Reviewing a three-helix minibinder against the tail assembly chaperone

The target is a tail assembly chaperone from Pseudomonadota, a kind of protein that helps phage tails to assemble. The site in question asks for two things at once. Its middle is a greasy surface formed by helices, which rewards close-fitting nonpolar and aromatic side chains. Around that surface sit both acidic and basic residues, so a charge that helps at one edge can hurt at another. A binder has to fill the middle without burying an unpaired charge, and has to match the sign of each charge at the rim. The structures and the rankings discussed here all come from computation; nothing has been measured in an assay.

Target sequence: MFQIAGQSDQIKYPVKVQFTEESGKTATKTFTAHFPRLPQSEIDDLVSRAKPADSANPLGVDDRLTDDELARKILIGWDDVTDDQGQPVEFSPAMRDKLLDIHPVRPSVIAAWFEQITGGKRKN

Starting binder sequence: MEELLKEIDDLYEQMLKNAKPGQVLEVHALMYNFLRKAEALAGNPKAAREHAEETIALFEEVLEKLKQ

Predicted complex (target, then binder):
Amino acid sequence: MFQIAGQSDQIKYPVKVQFTEESGKTATKTFTAHFPRLPQSEIDDLVSRAKPADSANPLGVDDRLTDDELARKILIGWDDVTDDQGQPVEFSPAMRDKLLDIHPVRPSVIAAWFEQITGGKRKN
Amino acid sequence: MEELLKEIDDLYEQMLKNAKPGQVLEVHALMYNFLRKAEALAGNPKAAREHAEETIALFEEVLEKLKQ
Repeated sequence: MFQIAGQSDQIKYPVKVQFTEESGKTATKTFTAHFPRLPQSEIDDLVSRAKPADSANPLGVDDRLTDDELARKILIGWDDVTDDQGQPVEFSPAMRDKLLDIHPVRPSVIAAWFEQITGGKRKN
Repeated sequence: MEELLKEIDDLYEQMLKNAKPGQVLEVHALMYNFLRKAEALAGNPKAAREHAEETIALFEEVLEKLKQ
């Protein structure tokens, strides 16, 4: 049964973050992001603000919605995030901003969100 | 058609690898737009194929610009 009301729940989705170490090796670390369950109309609005109004010039971005603004809007919680001592880090706006500032966490969160809103149809 | 979808997916991955931080959101939006229109064209194989071919040309153009 599809339920019309009560669609304010969070969606848990894995974020894979690939780091390039000093050796040149790649390390992958994963955490679980909590994304908001957004109405389709809001998803479409966010994506439209991420690109030029005229798709004929797709790289002519007017900076209508930055990746930082999007990431802060969609990352509303997490599981499996620990500090360098292995202790769990609780979600907070301050810790969210610190986590997102660690390259390449922000692009990784955004990529995971896009995977989630497309139903994971891209791959495998 | 499946070969076209695989090529689009490969181009998308290449665009992401070549995108600078300020360009990443645009790349995701291009793929989202493709997938949304592909849904709308389900049941019309000719239009779906034309859309996929047009998308490949667009993604190739975008990829070349990203490599600059």

The starting binder has 68 residues and meets the target with its first two helices. On helix 2, L25 rests against the target's A50, T66, D67, L70 and I110, while H28 covers A111 and F114. Y32 sits among I43, V47, F114 and I117 and hydrogen-bonds to Q40 and D44. R36 pairs with D44, and E39 with K121. On helix 1, D9 and E13 form salt bridges with the target's R122, and Y12 lies against the same arginine. This design is the first incumbent.

The first mutant carries L25V/Y32V, both on helix 2. With these swaps in place, predicted binding to the target is weaker than for the incumbent, which stays. In the incumbent, L25 and Y32 fill much of the nonpolar middle, and Y32 adds its hydrogen bonds to Q40 and D44. In the mutant neither valine can be placed reliably against the target. Valine is smaller than either residue and cannot hydrogen-bond through its side chain, so lost filling is a likely reason, though the pair doesn't show which swap matters more.

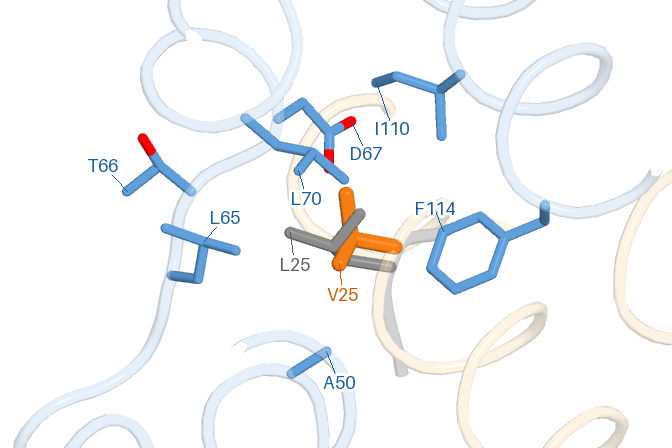
Close-up of L25V near target residues A50, L65, T66, D67, L70, I110 and F114, with the old side chain in gray, the new one in orange and the target in blue. Here and below, any dashes link polar atoms that lie close in one sampled model; a bond that most other predictions lack is treated as absent in the text.

The next mutant is E39Y, near the end of helix 2. Its predicted affinity for the target stays level with the incumbent's, and the incumbent is kept. E39 forms a salt bridge with the target's K121; Y39 gives that up and only grazes T118, while the binder shifts somewhat in its modelled position. The salt bridge may be worth little here, perhaps because a lysine at the rim can stay in water.

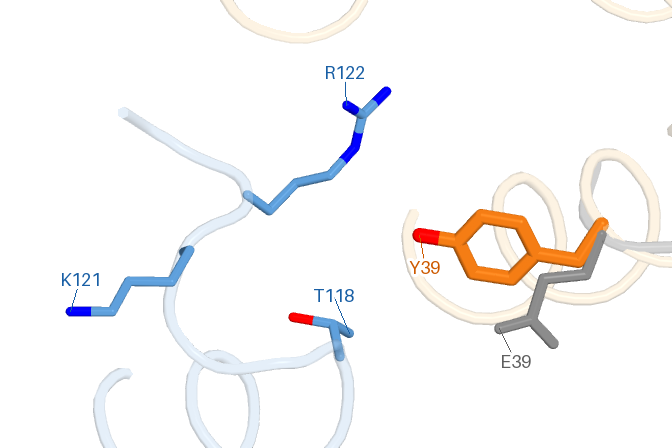
Close-up of E39Y near target residues T118, K121 and R122.

L58M/L66V changes two leucines on helix 3. When the pair is introduced into the incumbent, predicted binding is left essentially unchanged, so neither swap is carried forward. None of the four side chains, old or new, holds a steady contact with the target. Trading one nonpolar residue for another away from the interface would be expected to matter little.

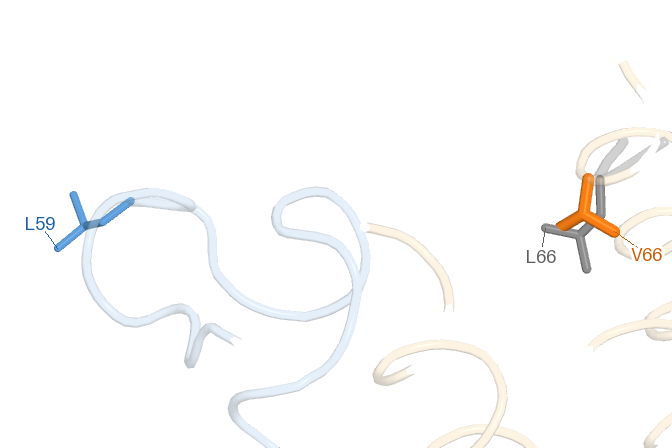
Close-up of L66V, with target residue L59 drawn.

L58V tries the same helix 3 position alone. Predicted verdict: neutral, and the incumbent stays. Leucine and valine are both nonpolar, and neither makes a steady contact with the target at this position. The interface therefore offers no reason to expect a difference.

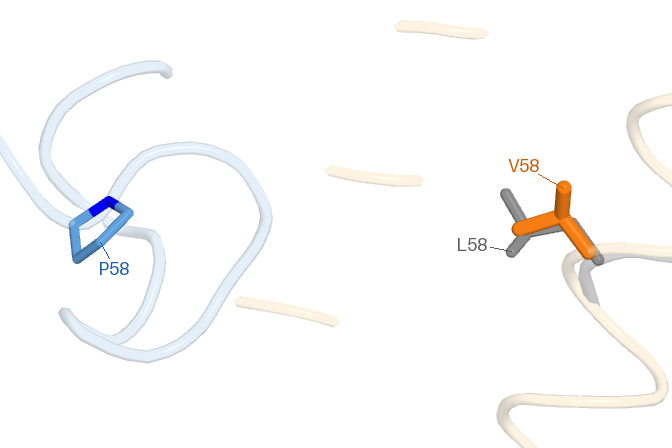
Close-up of L58V, with target residue P58 drawn.

L30E/R36L moves charge around on helix 2, adding an acid at one position and removing a base at another. The predicted interaction between the target and this mutant is about as good as the incumbent's, and the incumbent is kept. L30 has no steady contact, whereas E30 forms a salt bridge with the target's K51. R36 lies against Q40 and pairs with D44, whereas L36 does neither. L25 also picks up L65. One salt bridge gained may offset one lost, but the two swaps are not separated.

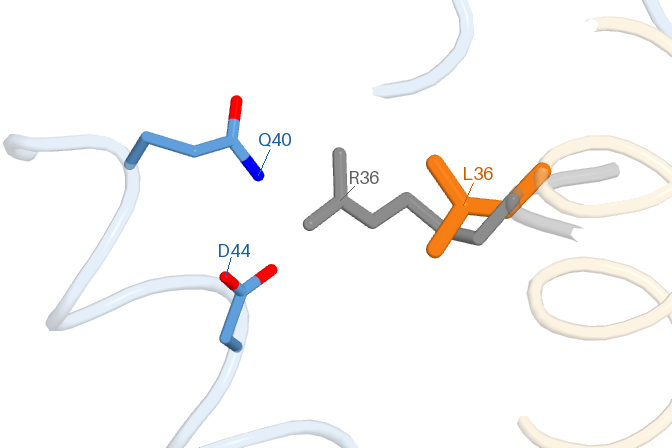
Close-up of R36L near target residues Q40 and D44.

E13N/L58S combines a helix 1 swap with one on helix 3. With both in place, predicted binding to the target is about the same as for the incumbent, which stays. E13 forms a salt bridge with the target's R122, and N13, having no charge, loses contact. Residue 58 touches nothing steadily as leucine or as serine. D9 also pairs with R122 in the incumbent, which may be why the loss at 13 costs so little.

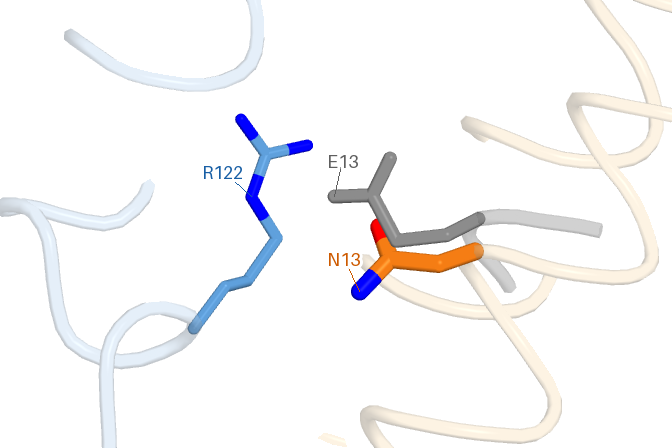
Close-up of E13N near target residue R122.

Y12F/E26Y puts a phenylalanine on helix 1 and a tyrosine on helix 2. For this mutant, predicted affinity for the target rises, and both swaps go into the new incumbent. F12 keeps Y12's place against R122. E26 makes only slight contact with A50 and P52, while Y26 lies firmly against P52. Nearby, the backbone of L25 gains a hydrogen bond to D67, L25 trades I110 for F114, and H28 reaches I110. An aromatic ring suits a proline better than an acid does, so Y26 is a plausible contributor, but the pair leaves the credit shared.

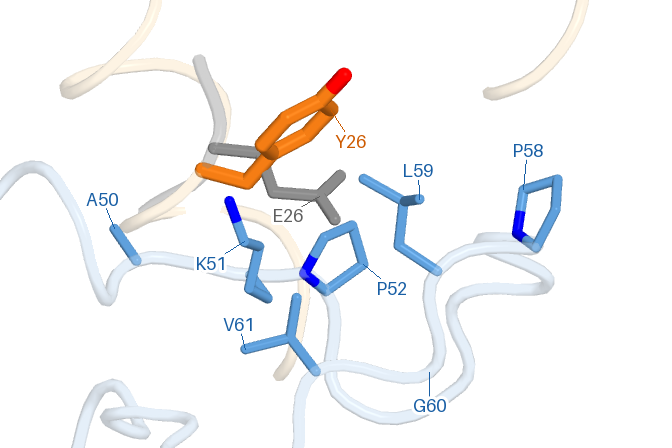
Close-up of E26Y near target residues A50, K51, P52, P58, L59, G60 and V61.

H28D tests the middle of helix 2. When it is introduced into the incumbent, predicted binding to the target is greatly weakened, and the swap is dropped. H28 sits against I110, A111 and F114. D28 has no reliable placement at all. These three target residues are nonpolar and offer nothing to pair with an acid, so the likely reason is a negative charge forced into a greasy spot.

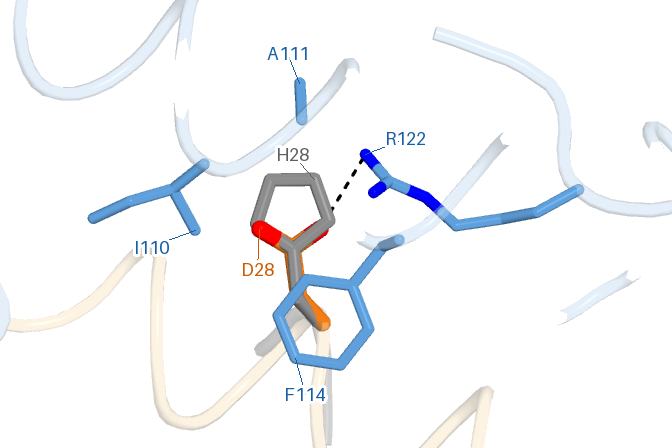
Close-up of H28D near target residues I110, A111, F114 and R122.

H28Y/M31G returns to position 28 and also strips the side chain from position 31. Predicted verdict: loss, and the incumbent stays. Y28 covers I110, A111 and F114 just as H28 does. M31 lies against R122, and G31, with no side chain to offer, does not. The contacts therefore point toward the glycine as the likelier problem, although the tyrosine is not cleared by a paired test.

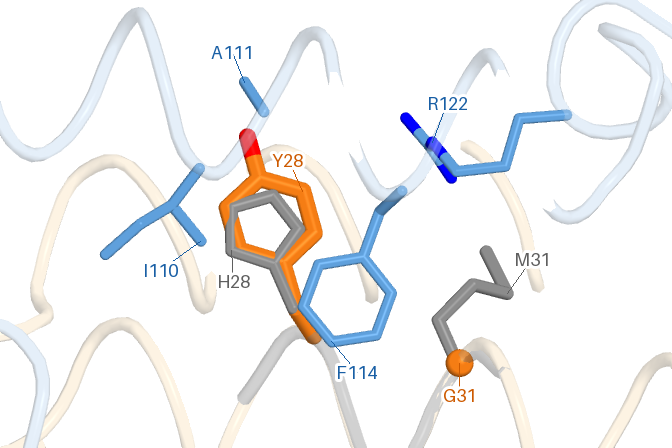
Close-up of H28Y and M31G near target residues I110, A111, F114 and R122.

F12Y/E13Y places two tyrosines side by side on helix 1. The predicted interaction between the target and this mutant suffers, and the incumbent is kept. Y12 still lies against R122, as F12 does, and Y13 replaces E13's salt bridge to that arginine with a hydrogen bond. The backbone hydrogen bond from L25 to D67 also disappears. That loss may contribute, but the contacts don't settle the matter: E13N, tried earlier beside L58S, gave up the same charge without a clear cost.

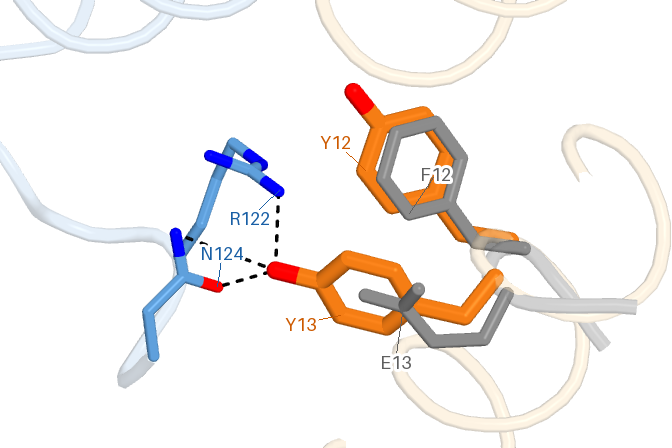
Close-up of F12Y and E13Y near target residues R122 and N124.

F12S tests position 12 alone. With this swap in place, predicted binding to the target is weaker than for the incumbent, which stays. F12 lies against R122; S12 scarcely reaches it, and the neighboring E13 loses its salt bridge to the same arginine. Serine is probably too small to cover R122 as the aromatic ring does.

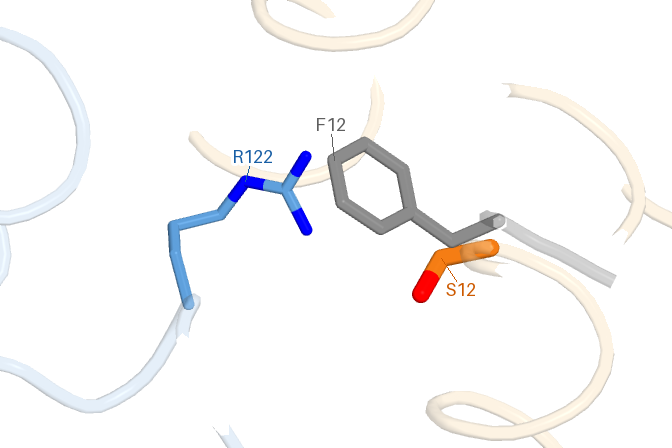
Close-up of F12S near target residue R122.

A29E puts an acid on helix 2, close to the middle of the interface. For this mutant, predicted affinity for the target falls, and the alanine is kept. A29 makes light contact with V47, A50 and F114. E29 settles against V47, and the backbone hydrogen bond from L25 to D67 is lost. Valine gives a charged side chain nothing to pair with, so the likely reason is a poor match of polarity.

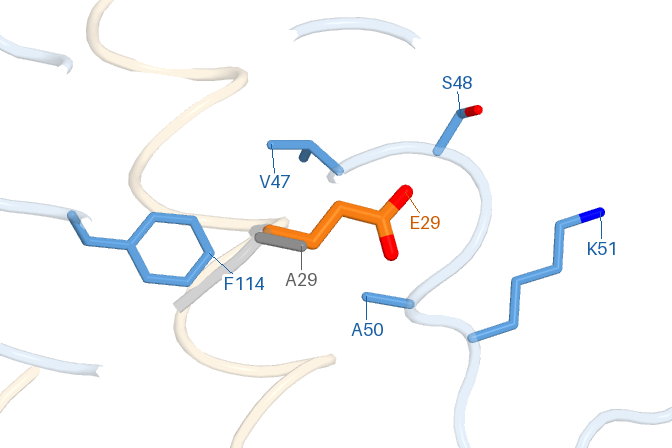
Close-up of A29E near target residues V47, S48, A50, K51 and F114.

M31I exchanges one nonpolar side chain for another of similar size on helix 2. When it is introduced into the incumbent, predicted binding to the target is weakened, so the methionine stays. Both M31 and I31 lie against R122, and no other contact is seen to change. The contacts do not explain this result.

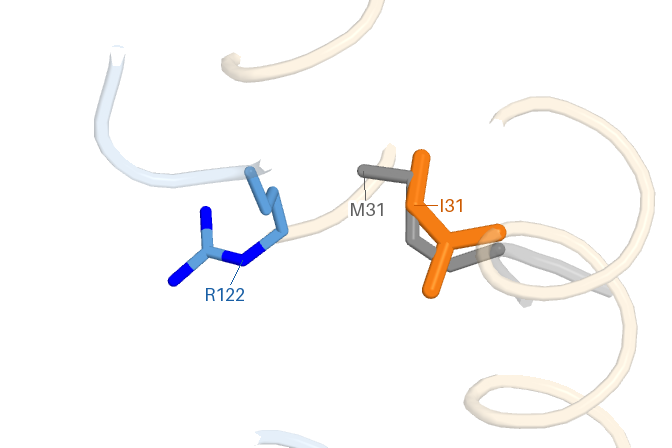
Close-up of M31I near target residue R122.

E39D shortens the acid near the end of helix 2. Predicted verdict: neutral, with no change to the incumbent. D39 keeps the salt bridge that E39 makes with K121 and also rests against that lysine. The charge is the same, which fits a level result, and E39Y has already suggested that this position is forgiving.

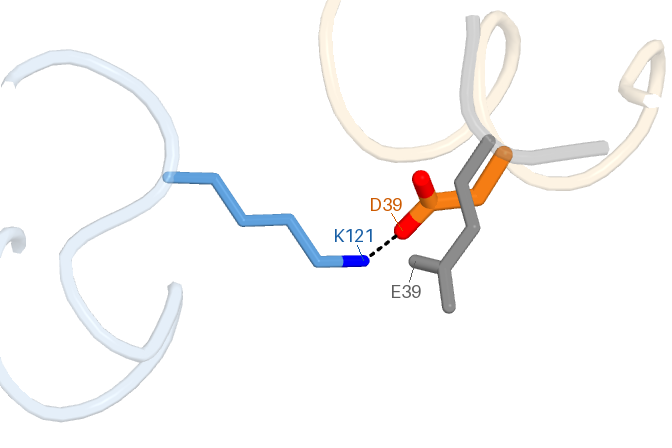
Close-up of E39D near target residue K121.

N33D adds a negative charge on helix 2. The predicted interaction between the target and this mutant benefits, and D33 enters the new incumbent. N33 does little more than brush V47, whereas D33 forms a salt bridge with K51. Pairing an acid with a lysine that the incumbent leaves unanswered is a reasonable explanation.

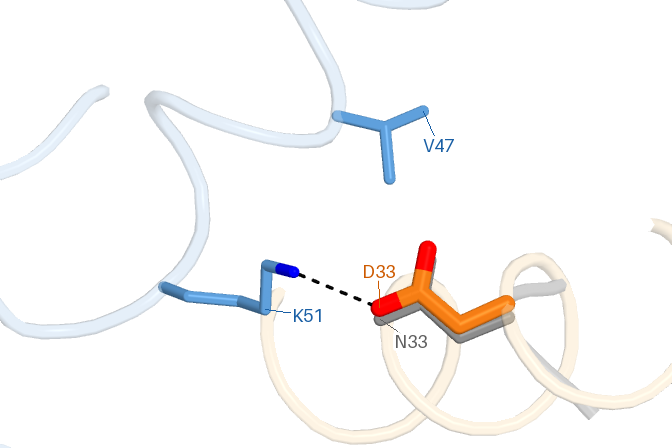
Close-up of N33D near target residues V47 and K51.

L25F enlarges the side chain at the center of the interface. With this swap in place, predicted binding to the target is stronger than for the incumbent, and F25 is carried forward. L25 touches A50, T66, D67, L70 and F114. F25 gives up T66 but adds V47, R49 and L65, and the backbones of both F25 and V24 now hydrogen-bond to D67. The larger aromatic side chain probably fills this mostly nonpolar pocket more fully.

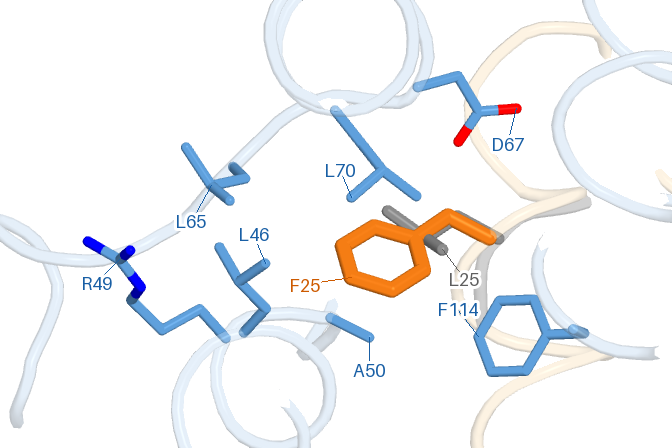
Close-up of L25F near target residues L46, R49, A50, L65, D67, L70 and F114.

K17E reverses a charge on helix 1. For this mutant, predicted affinity for the target stays level with the incumbent's, and the lysine is kept. Neither K17 nor E17 has a steady contact with the target. The position seems too far from the interface for the change of charge to matter much.

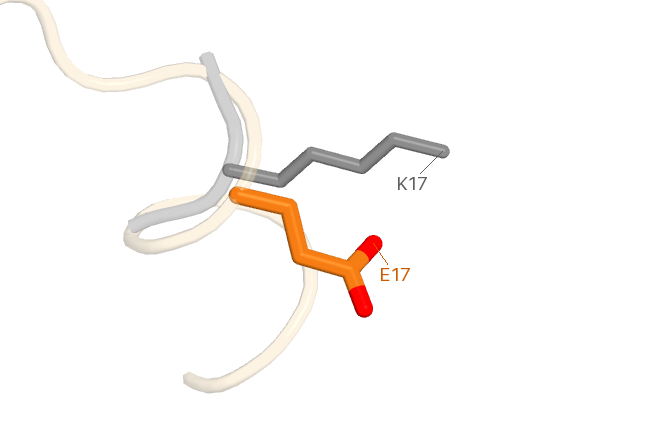
Close-up of K17E, where no target residue is near enough to be drawn.

D33N/H51N restores the original asparagine on helix 2 and changes a histidine on helix 3. When the pair is introduced into the incumbent, predicted binding to the target is improved, and both swaps join the new incumbent. D33 no longer holds its salt bridge to K51 once F25 is present; it only skims V47, and N33 does the same. Residue 51 has no steady contact either way, and F25 lets go of R49. The contacts do not explain the gain, nor say which swap brings it.

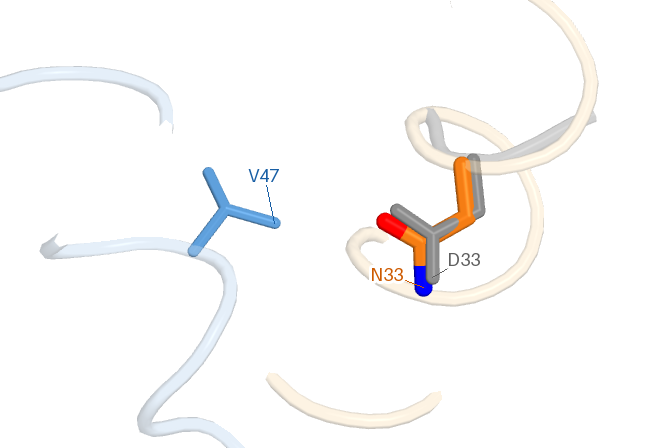
Close-up of D33N near target residue V47.

F25E/M31K introduces an acid and a base on helix 2. Predicted verdict: a large loss, and the incumbent stays. F25 fills the space among V47, A50, L65, L70 and F114. E25 still reaches A50, T66, L70 and I110, and its side chain hydrogen-bonds to the backbone of D67, but it also brings a negative charge close to that aspartate. K31 loses M31's contact with R122. Contacts made by V24, H28 and L35 go as well. Repulsion between E25 and D67 is a likely part of the cost, though the paired swaps can't be weighed separately.

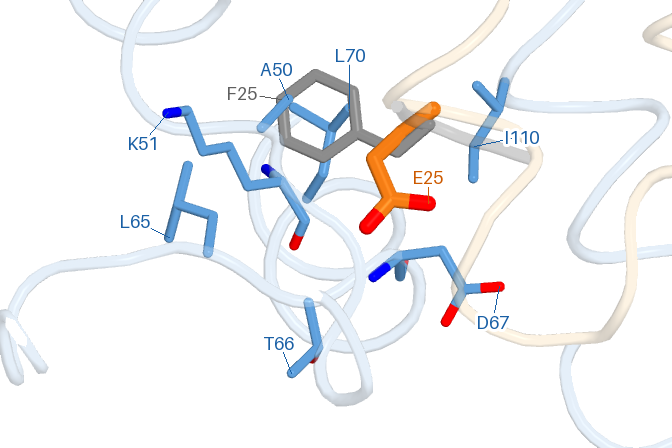
Close-up of F25E near target residues A50, K51, L65, T66, D67, L70 and I110.

The best design overall is therefore the incumbent that holds Y12F, L25F, E26Y and H51N, with N33 back to its original identity. It is predicted to bind far better than the starting design.

Final binder sequence: MEELLKEIDDLFEQMLKNAKPGQVFYVHALMYNFLRKAEALAGNPKAARENAEETIALFEEVLEKLKQ

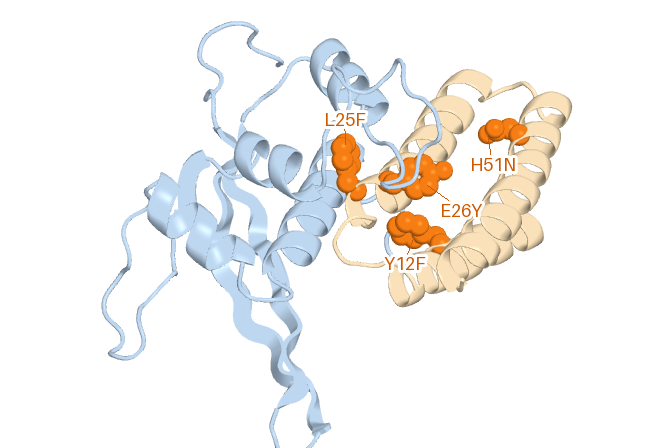
The whole final complex, with the target in pale blue, the binder in pale orange and the side chains that differ from the start shown as orange spheres.

For the next design, the predictions favor treating helix 2 as the core of the interface. Position 25 wants a large nonpolar side chain. Phenylalanine beats leucine there in a clean comparison, while valine and glutamate both appear in losing pairs. Position 28 should stay free of acid, since aspartate alone is very costly beside I110, A111 and F114. Histidine serves well, and tyrosine keeps the same contacts but remains unproven. Position 29 favors small alanine over glutamate.

Position 31 favors methionine against R122. Isoleucine alone is worse for reasons the contacts don't show, and glycine and lysine both sit in losing pairs. Y32 combines nonpolar contact with hydrogen bonds to Q40 and D44, and is worth keeping, though its only test was alongside L25V. On helix 1, position 12 wants an aromatic ring over R122, as the serine swap shows; the choice between phenylalanine and tyrosine was never isolated. Y26 against P52 looks useful, but it arrived together with F12.

The charged rim is more forgiving. Position 39 tolerates glutamate, aspartate or tyrosine, and losing the charge at 13 or 36 had no clear cost in the pairs tried. An acid at 33 helped beside L25, yet returning to asparagine along with H51N helped beside F25, so its value appears to depend on its surroundings. Positions 17, 58 and 66 lie outside the interface and gave no clear change. What the predictions most favor avoiding is an acid facing the nonpolar middle or D67, and a side chain too small to fill the space at 12 or 25.